# Editing a nanobody against a YgiT-type zinc finger protein

The target was a YgiT-type zinc finger protein from Cytophagales.

Target sequence, possibly a single domain: MSTCSSGKRSYNNDAIAVEALIEAHVQFDYGKRSGPVAVYQCDECGQFHLTSRGSMNPKLEQYLRDGTMEKLRNASRWSAKWK

Starting nanobody, numbered sequentially along the chain: QVQLVESGGGPVEAGGSLRLSCAASGRTGSILSLAWFRQAPGKEREFLSVLSWLINEISIADSVKGRFTMSRDPAKITVYLQMNGLKPEDTAVYYCAARTKFTGIASVGPEAYNDWGQGTQVTVSS

Predicted structure:
């Protein structure tokens, strides 16, 4: 069990944290509101967390720029509709 | 629904190697991730590795890093788990699992996966 004092969800490695970051944006379009933009490794627990501060993660930025995020959002809405 | 069929398990001597395969069929276009888990008798399912199409990356659990590797067939929805340096402690039923829905749950937990294979037994003799 993670004992991080931040109270944030912990991820075992960078790639898993980046997956969580992308998934958050698939499930919710933050638009102009503050949302998670990056991943960092926590000095306290050694695991990875999401943050709304700092430079946007390159994969998230790429997905927003090249239309991949919109494709993923459309696929998510379709799946939920057909449950 | 995604149907998953594992193969390649069996008995093996300590120090040996096995390669597990997991073939996916059905609604494979909806797959976000394919993962390997294992479960030894009396223990909880343990995450081993995941291929995420969401970020196009493979992640491997620290406990098996260096001994196990995951790969995929570039032509079809099939993933492999190469297991080297096997130990008696690796004896377990190995499962392939698919995640086809966005759940907000990290992909290392079994609760994130909605379709599971029947499992394949790996038995490592000392």
């Amino acid at each position: 069990m993670s004992t991080c004092s931040s109270g944030k969800r912990s991820y075992n490695n960078d790639a898993i944290a980046v997956e969580a970051l992308i998934e958050a944006h698939v499930q919710f379009d933050y638009g102009k509101r503050s949302g998670p933009v990056a991943v960092y490794q926590c000095d306290e627990c050694g695991q990875f967390h999401l943050t709304s501060r700092g430079s946007m993660n390159p994969k998230l930025e790429q997905y927003l720029r090249d239309g991949t995020m919109e494709k993923l959002r459309n696929a998510s809405r379709w799946s939920a509709k057909w449950k | 629904q995604v149907q998953l069929v594992e193969s390649g398990g069996g008995p093996v001597e300590a120090g040996g190697s096995l390669r597990l395969s997991c073939a996916a069929s059905g609604r494979t276009g909806s797959i976000l991730s394919l993962a390997w888990f294992r479960q030894a008798p009396g223990k909880e399912r343990e995450f081993l590795s995941v291929l995420s199409w969401l970020i196009n990356e493979i992640s491997i659990a620290d406990s098996v890093k260096g001994r196990f590797t995951m790969s995929r067939d570039p032509a079809k929805i099939t993933v492999y788990l190469q297991m080297n340096g096997l130990k008696p402690e690796d004896t377990a039923v190995y499962y392939c699992a698919a995640r086809t829905k966005f759940t907000g749950i990290a992909s290392v937990g079994p609760e994130a996966y909605n379709d599971w294979g029947q499992g394949t037994q790996v038995t490592v003799s000392s």

All structures and binding effects described here were computed, not measured in a laboratory.

## 1. V108E

Checked in silico, V108E in CDR3 looked like an upgrade on the starting binder. The starting design could not be placed reliably on the target, but this mutant could. Its Glu108 hydrogen-bonded to the backbone and side chain of target Asn12 and lay against target Ile16. A carboxylate can accept hydrogen bonds that valine cannot, which probably helped anchor CDR3 to this polar loop. V108E was carried forward.

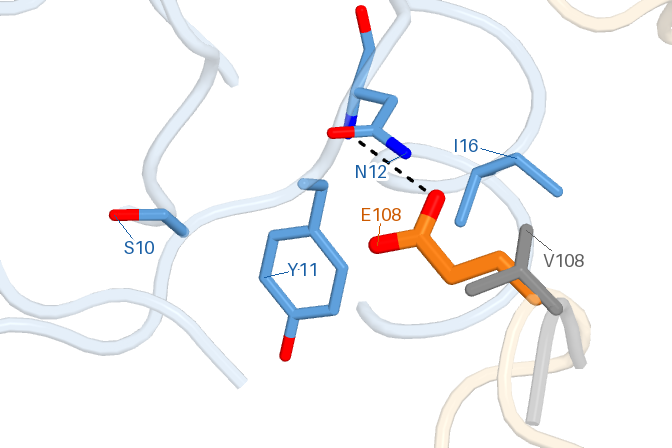
V108E is shown with target Ser10, Tyr11, Asn12 and Ile16, with the old side chain gray, the new one orange and the target residues blue. Throughout, dashed lines are the polar contacts of just the one model drawn; only those that persist from model to model count as bonds in the text.

## 2. R27D/I55H/E57S

The prediction for R27D/I55H/E57S, spanning CDR1 and CDR2, was unfavorable relative to the best design so far. Binder Ile55 had nestled among target Ala15, Val18, Glu19, Ile22 and Lys59, with a backbone hydrogen bond to that lysine. The mutant docked differently, and its His55 met only target Glu23. Binder Ser57 lost the glutamate's faint contacts, while position 27 had no lasting partner either way. Losing the isoleucine's hydrophobic fit was a plausible cause, though the edits were not separated. All were dropped.

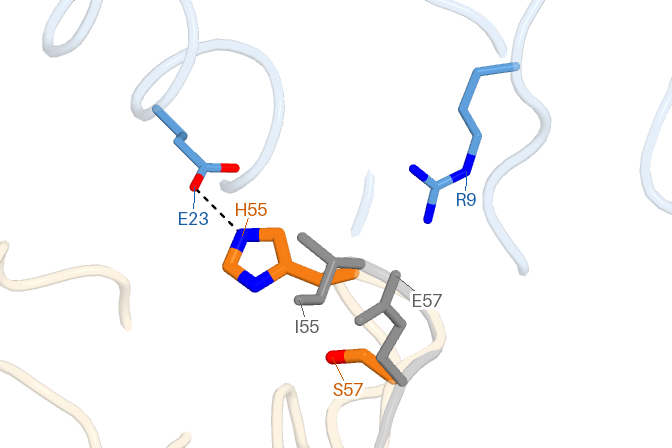
I55H and E57S are shown with target Arg9 and Glu23, with the old binder laid onto the new pose.

## 3. S30R/I31T

Here S30R/I31T in CDR1 raised predicted binding. Neither original residue had held a steady contact. Now binder Arg30 hydrogen-bonded to the backbone of target Ala75 and touched Ser76, while binder Thr31 rested against target Trp82.

Nearby, binder Gly29 gained a backbone hydrogen bond with target Ala80, binder Leu32 met target Trp78, and binder Ser33 bonded to target Glu19. Some packing was lost at target Ile22 and Ser76, but seating CDR1 along the target's tryptophan-rich tail apparently outweighed that. Both edits were kept and shared the credit.

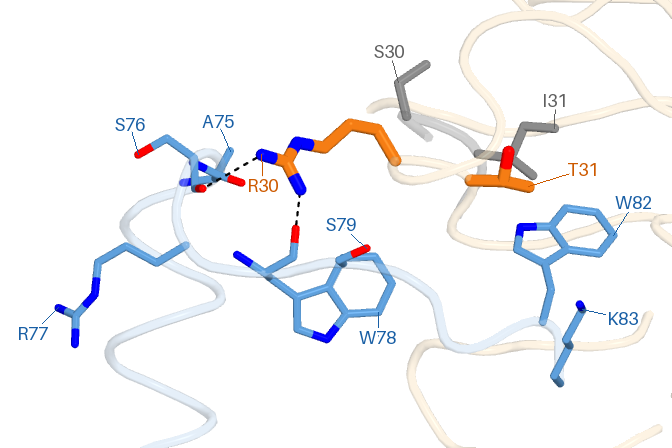
S30R and I31T are shown with target residues including Ala75, Ser76, Trp78 and Trp82.

## 4. G29A/E57K

The G29A/E57K mutant was predicted to be a far worse binder than the best design so far. In CDR1, Ala29 lost the glycine's backbone hydrogen bond with target Ala80. Binder Leu32 and Trp53 both left target Trp78, and Trp53 also left Ala80. In CDR2, Lys57 touched target Ala15 just as the glutamate had. The losses suggested a loosened hold on the tail, but neither edit could be blamed alone, and neither was kept.

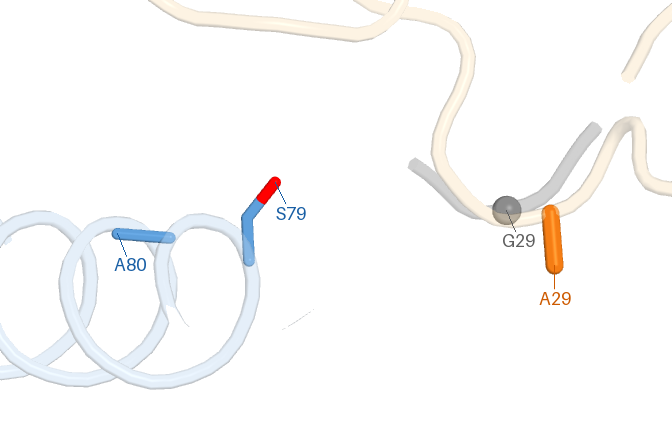
G29A is shown with target Ser79 and Ala80.

## 5. L54F

Tested computationally, L54F in CDR2 looked like a downgrade. Binder Leu54 had bridged target Ile22 and Leu72. The phenylalanine kept Ile22 and a backbone hydrogen bond to target Tyr63, but traded Leu72 for target Glu19. Neighboring contacts were reshuffled: binder Ser33 lost its bond to Glu19, and binder Trp53 left target Ala80. The larger ring may have fitted poorly among the side chains then around it. Leucine stayed.

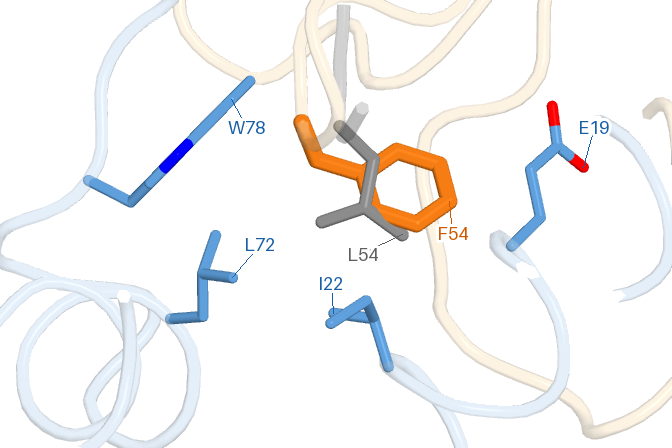
L54F is shown with target Glu19, Ile22, Leu72 and Trp78.

## 6. V50I

For V50I in CDR2, the computed effect on binding was favorable. Binder Val50 had made no lasting contact, whereas isoleucine, larger by one carbon, reached target Ile16. Binder Ser52 also settled against target Glu19, although binder Glu108 lost its bond to the side chain of target Asn12. The extra carbon probably filled a small hydrophobic gap beside the helix. V50I joined the best design so far.

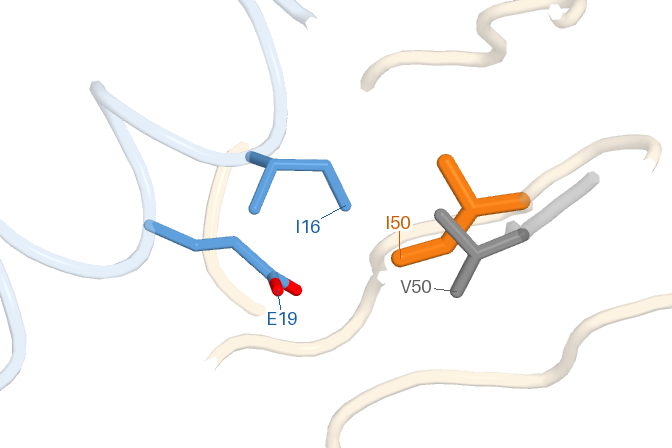
V50I is shown with target Ile16 and Glu19.

## 7. R30Y

Here R30Y in CDR1 lowered modelled binding. Binder Arg30 had donated a hydrogen bond to the backbone of target Ala75, and tyrosine found no steady partner. Binder Ala24 and Thr28 also lost hold of target Trp82. A stiff aromatic side chain seemed a poor substitute for arginine's long, flexible reach, and the edit was discarded.

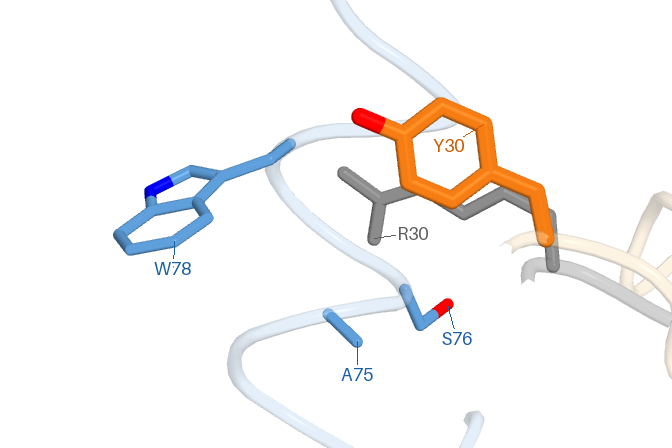
R30Y is shown with target Ala75, Ser76 and Trp78.

## 8. F102N

Against this target, the CDR3 mutant F102N was predicted to bind worse than the best design so far. Binder Phe102 had lain across target Glu23 and Val26. With asparagine the pose shifted, and the residue instead hydrogen-bonded to target Arg9, Ile16 and Glu19, while binder Ala24 and Thr28 parted from target Trp82. The new polar bonds apparently did not repay the lost packing, so phenylalanine was retained.

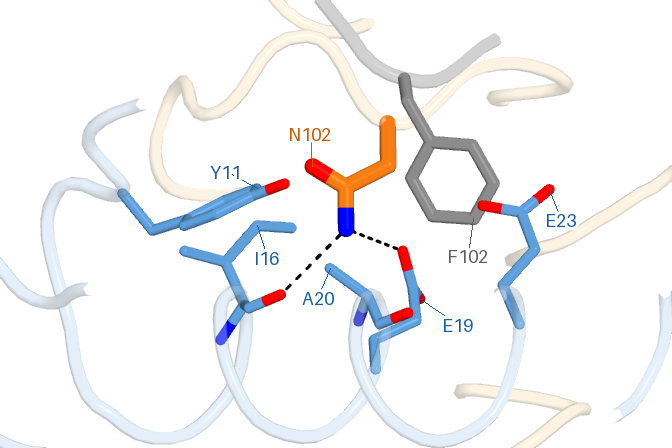
F102N is shown with target Tyr11, Ile16, Glu19, Ala20 and Glu23, with the old binder laid onto the new pose.

## 9. R30I/W53E

In silico, R30I/W53E looked like a large downgrade. In CDR2, Trp53 had fitted against target Trp78, Ala80, Lys81 and Trp82 and hydrogen-bonded to the Lys81 backbone. Glutamate kept none of this. In CDR1, Ile30 only grazed target Leu72 and Ala75, without the arginine's hydrogen bond. Putting a charge into an aromatic cluster was probably costly, though its share could not be isolated. Neither edit was kept.

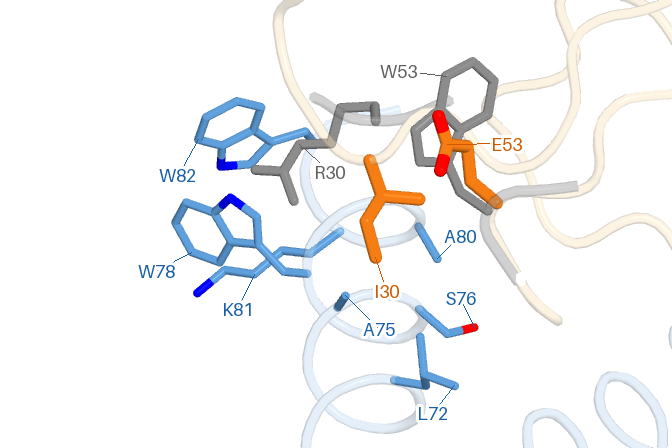
W53E and R30I are shown with target residues including Leu72, Ala75, Trp78, Lys81 and Trp82.

## 10. L54F/E57R

The prediction for L54F/E57R in CDR2 was strongly unfavorable. Binder Leu54 had contacted target Glu19, Ile22 and Leu72, and binder Glu57 had sat near the like charge of target Asp14. Arginine might have relieved that repulsion, but the mutant had no dependable placement on the target, leaving no contacts to explain the result. The pair was set aside.

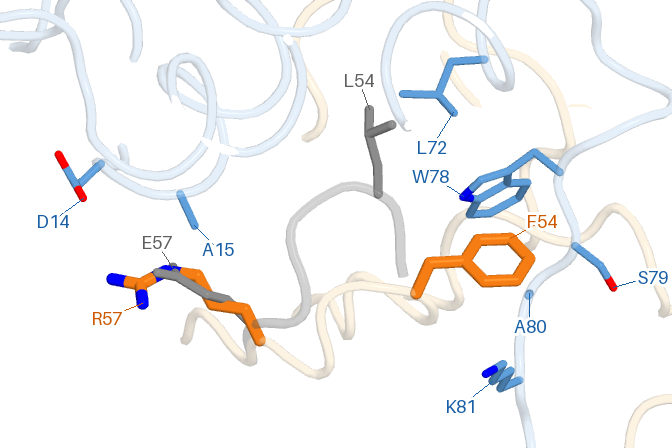
L54F and E57R are laid onto the earlier design's pose, with target residues including Asp14, Ala15, Leu72 and Trp78.

## 11. G29D

Here G29D in CDR1 kept predicted binding about steady. Binder Asp29 preserved the backbone hydrogen bond with target Ala80, and binder Glu108 picked up a contact with target Tyr11. The bond therefore did not require glycine, and its loss in G29A/E57K was unlikely to reflect side-chain size alone. With no clear gain, Gly29 stayed.

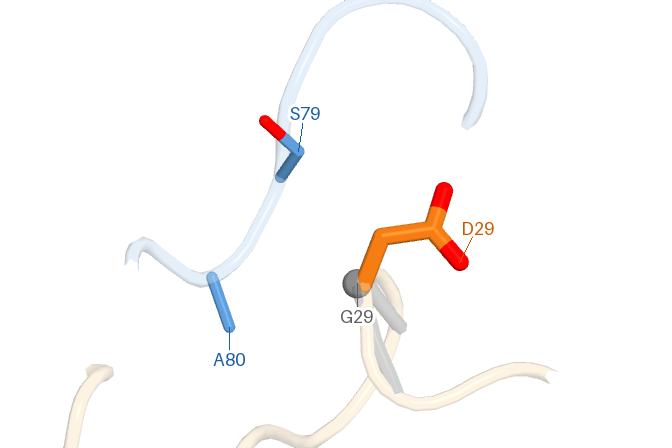
G29D is shown with target Ser79 and Ala80.

## 12. F102S

The CDR3 mutant F102S was modelled as a far worse binder than the best design so far. Binder Ser102 hydrogen-bonded to target Glu23 and, through its backbone, to target Gln27, but lost the ring's contact with target Val26. Binder Ala24 and Thr28 again let go of target Trp82. Together with F102N, this suggested that the position needed hydrophobic bulk more than extra hydrogen bonds. The edit was dropped.

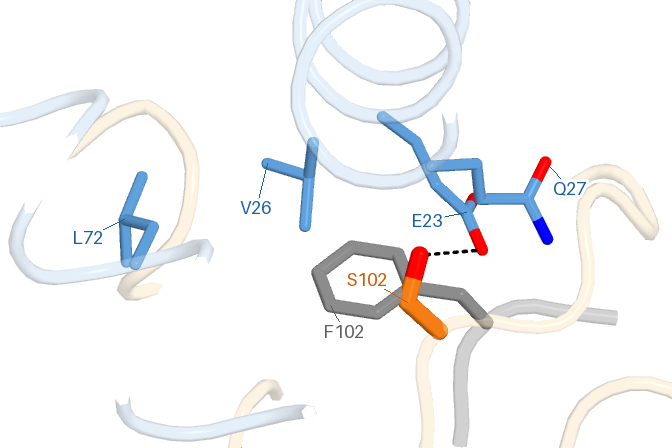
F102S is shown with target Glu23, Val26, Gln27 and Leu72.

## 13. G104L

Checked by computation, G104L in CDR3 looked like a severe downgrade. Binder Gly104 had hydrogen-bonded through its backbone to target Glu23, and with leucine no trustworthy complex emerged. That close approach may have depended on glycine's small size or backbone flexibility. Glycine remained.

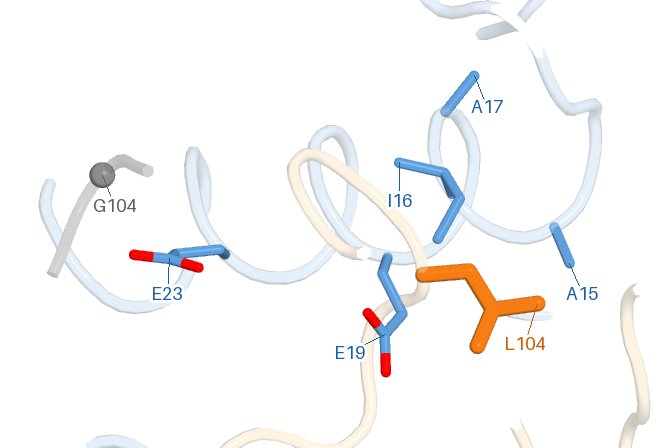
G104L is laid onto the earlier design's pose, with target Ala15, Ile16, Ala17, Glu19 and Glu23.

## 14. W53F/L54F/E57R

For W53F/L54F/E57R in CDR2, the predicted effect was favorable. Binder Phe53 gave up the tryptophan's hydrogen bond but still fitted against target Trp78, Ala80, Lys81 and Trp82. Binder Phe54 exchanged target Leu72 for Trp78 while keeping Glu19, Ile22 and Tyr63. Binder Arg57 replaced the like-charge pairing at target Asp14 with a salt bridge, and binder Ile55 regained target Ile22.

Only W53F distinguished this mutant from L54F/E57R, so it rescued that pair, perhaps because a smaller ring at position 53 made room for a larger one at 54. Its value alone was untested. All three edits were carried forward.

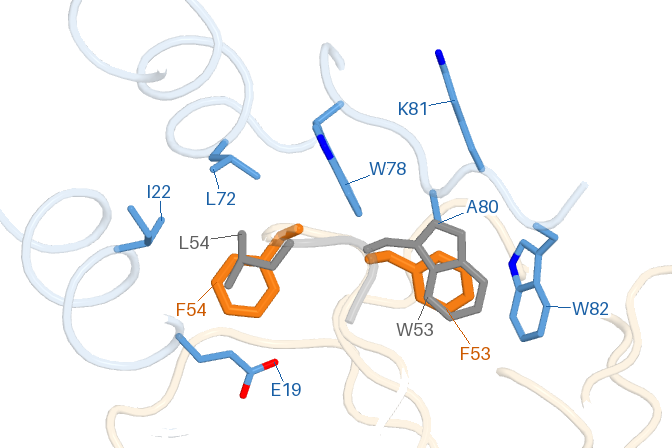
L54F and W53F are shown with target residues including Glu19, Ile22, Trp78 and Trp82.

## 15. R30K/G104R

Here R30K/G104R sharply lowered computed binding. In CDR1, Arg30 had by now only brushed target Ala75, Ser76 and Trp78, and lysine made no lasting contact. In CDR3, Gly104 had formed backbone hydrogen bonds to target Arg9 and Glu23, whereas arginine merely skimmed Arg9. No salt bridge to Glu23 appeared. As with G104L, bulk at 104 was a likely problem, although R30K may have contributed. Both edits were discarded.

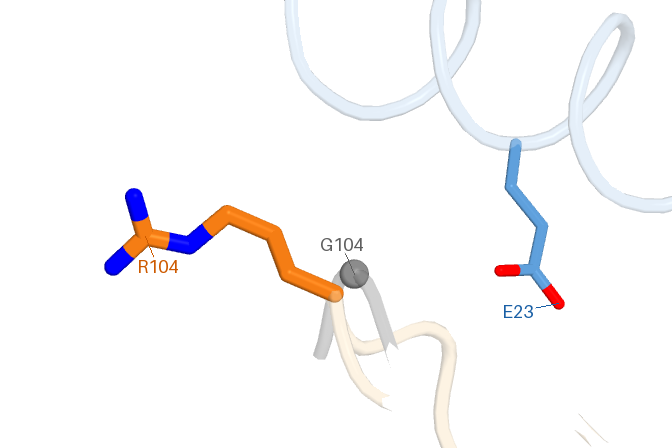
G104R is shown with target Glu23.

## 16. E108Y

The CDR3 mutant E108Y was expected to bind far worse than the best design so far. Binder Glu108 had bonded to the backbone of target Asn12 and rested against Asn12 and Ile16. With tyrosine, as with the original valine, the binder had no reliable pose. The site seemed to prefer a flexible carboxylate to a bulky ring, and glutamate stayed.

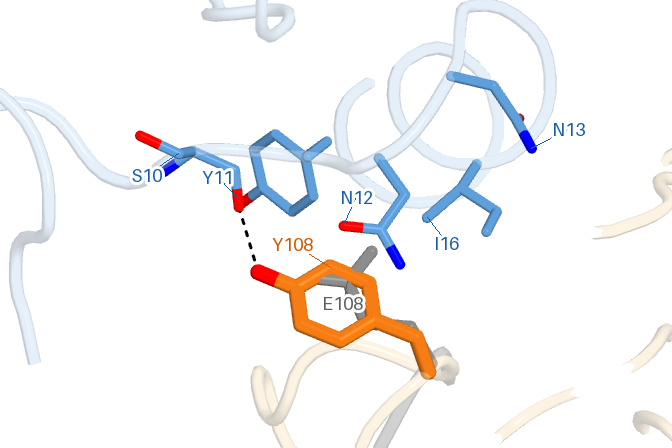
E108Y is shown with target Ser10, Tyr11, Asn12, Asn13 and Ile16.

## 17. S52L

Modelled in CDR2, S52L looked like a major downgrade. Binder Ser52 had sat against target Glu19 and hydrogen-bonded to it, while the mutant could not be docked with confidence. Leucine lacks the hydroxyl and probably crowded the charged glutamate with nonpolar bulk. Serine was kept.

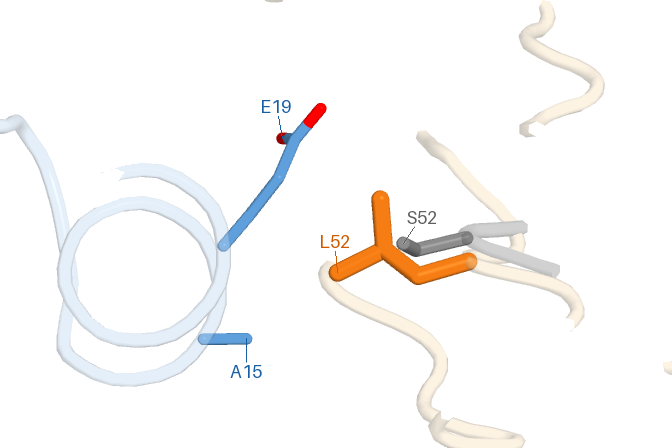
S52L is shown with target Ala15 and Glu19.

## 18. T31F/F54Q/T103Y

The prediction for T31F/F54Q/T103Y, one edit in each CDR, was strongly unfavorable. Binder Thr31 had touched target Trp82, binder Phe54 had linked target Glu19 and Ile22 to Trp78, and the backbone of binder Thr103 had bonded to target Glu23. No credible pose remained to show whether the added rings or the lost one mattered more. None of the edits was kept.

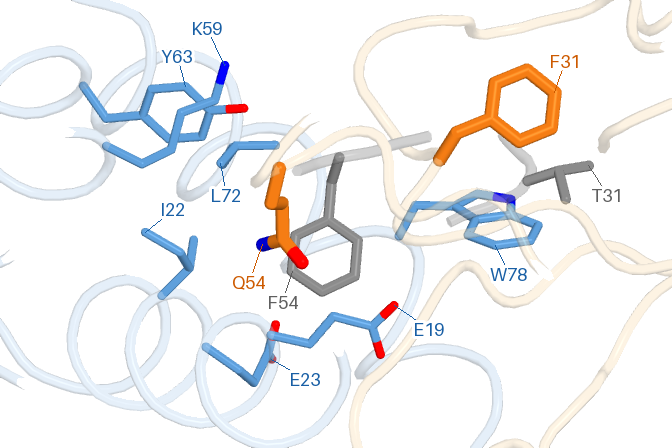
F54Q and T31F are shown with target residues including Glu19, Ile22, Tyr63 and Trp78.

## The resulting design

The best design overall carried S30R/I31T/V50I/W53F/L54F/E57R/V108E. It had a confidently modelled interface and was predicted to bind far better than the start.

Final sequence: QVQLVESGGGPVEAGGSLRLSCAASGRTGRTLSLAWFRQAPGKEREFLSILSFFINRISIADSVKGRFTMSRDPAKITVYLQMNGLKPEDTAVYYCAARTKFTGIASEGPEAYNDWGQGTQVTVSS

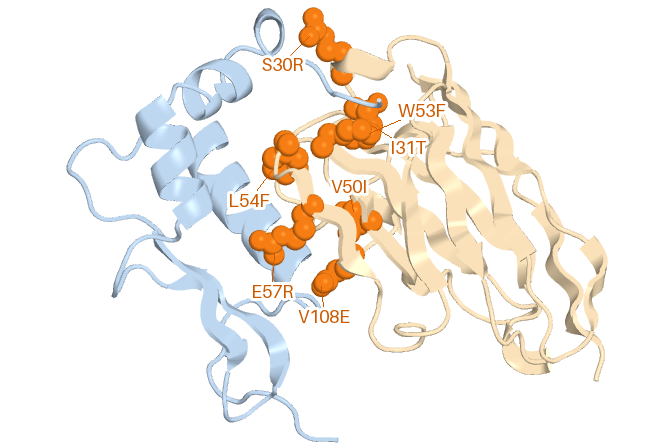
The whole final complex is shown with the target pale blue, the binder pale orange and the side chains that differ from the start as orange spheres.

## What the target wanted from a binder

Along the target's acidic helix, the predictions favored positive charges and small hydrogen-bond donors. Binder Arg57 paired with target Asp14, binder Arg99 paired with target Glu19 and Glu23, and binder Ser33, Ser52 and Ser107 bonded to Glu19. The same helix offered Ile16, Val18, Ile22 and Val26 to hydrophobic side chains, supplied by binder Ile50, Ile55 and Phe102. The preceding target loop suited a glutamate at binder position 108, beside target Asn12, and a glycine at 104, whose backbone reached target Arg9 and Glu23.

At the target's tail, the predictions favored an aromatic ring at binder position 53 against target Trp78 and Trp82, supported by Arg30 and Thr31 in CDR1. Phenylalanine at binder position 54 was favored only in combination with Phe53 and Arg57.

In the binder, the predictions argued against bulky residues at 52 and 104, small polar ones at 102, tyrosine at 30 or 108 and, less certainly, an acid at 53. They also disfavored trading established hydrophobic packing for new hydrogen bonds.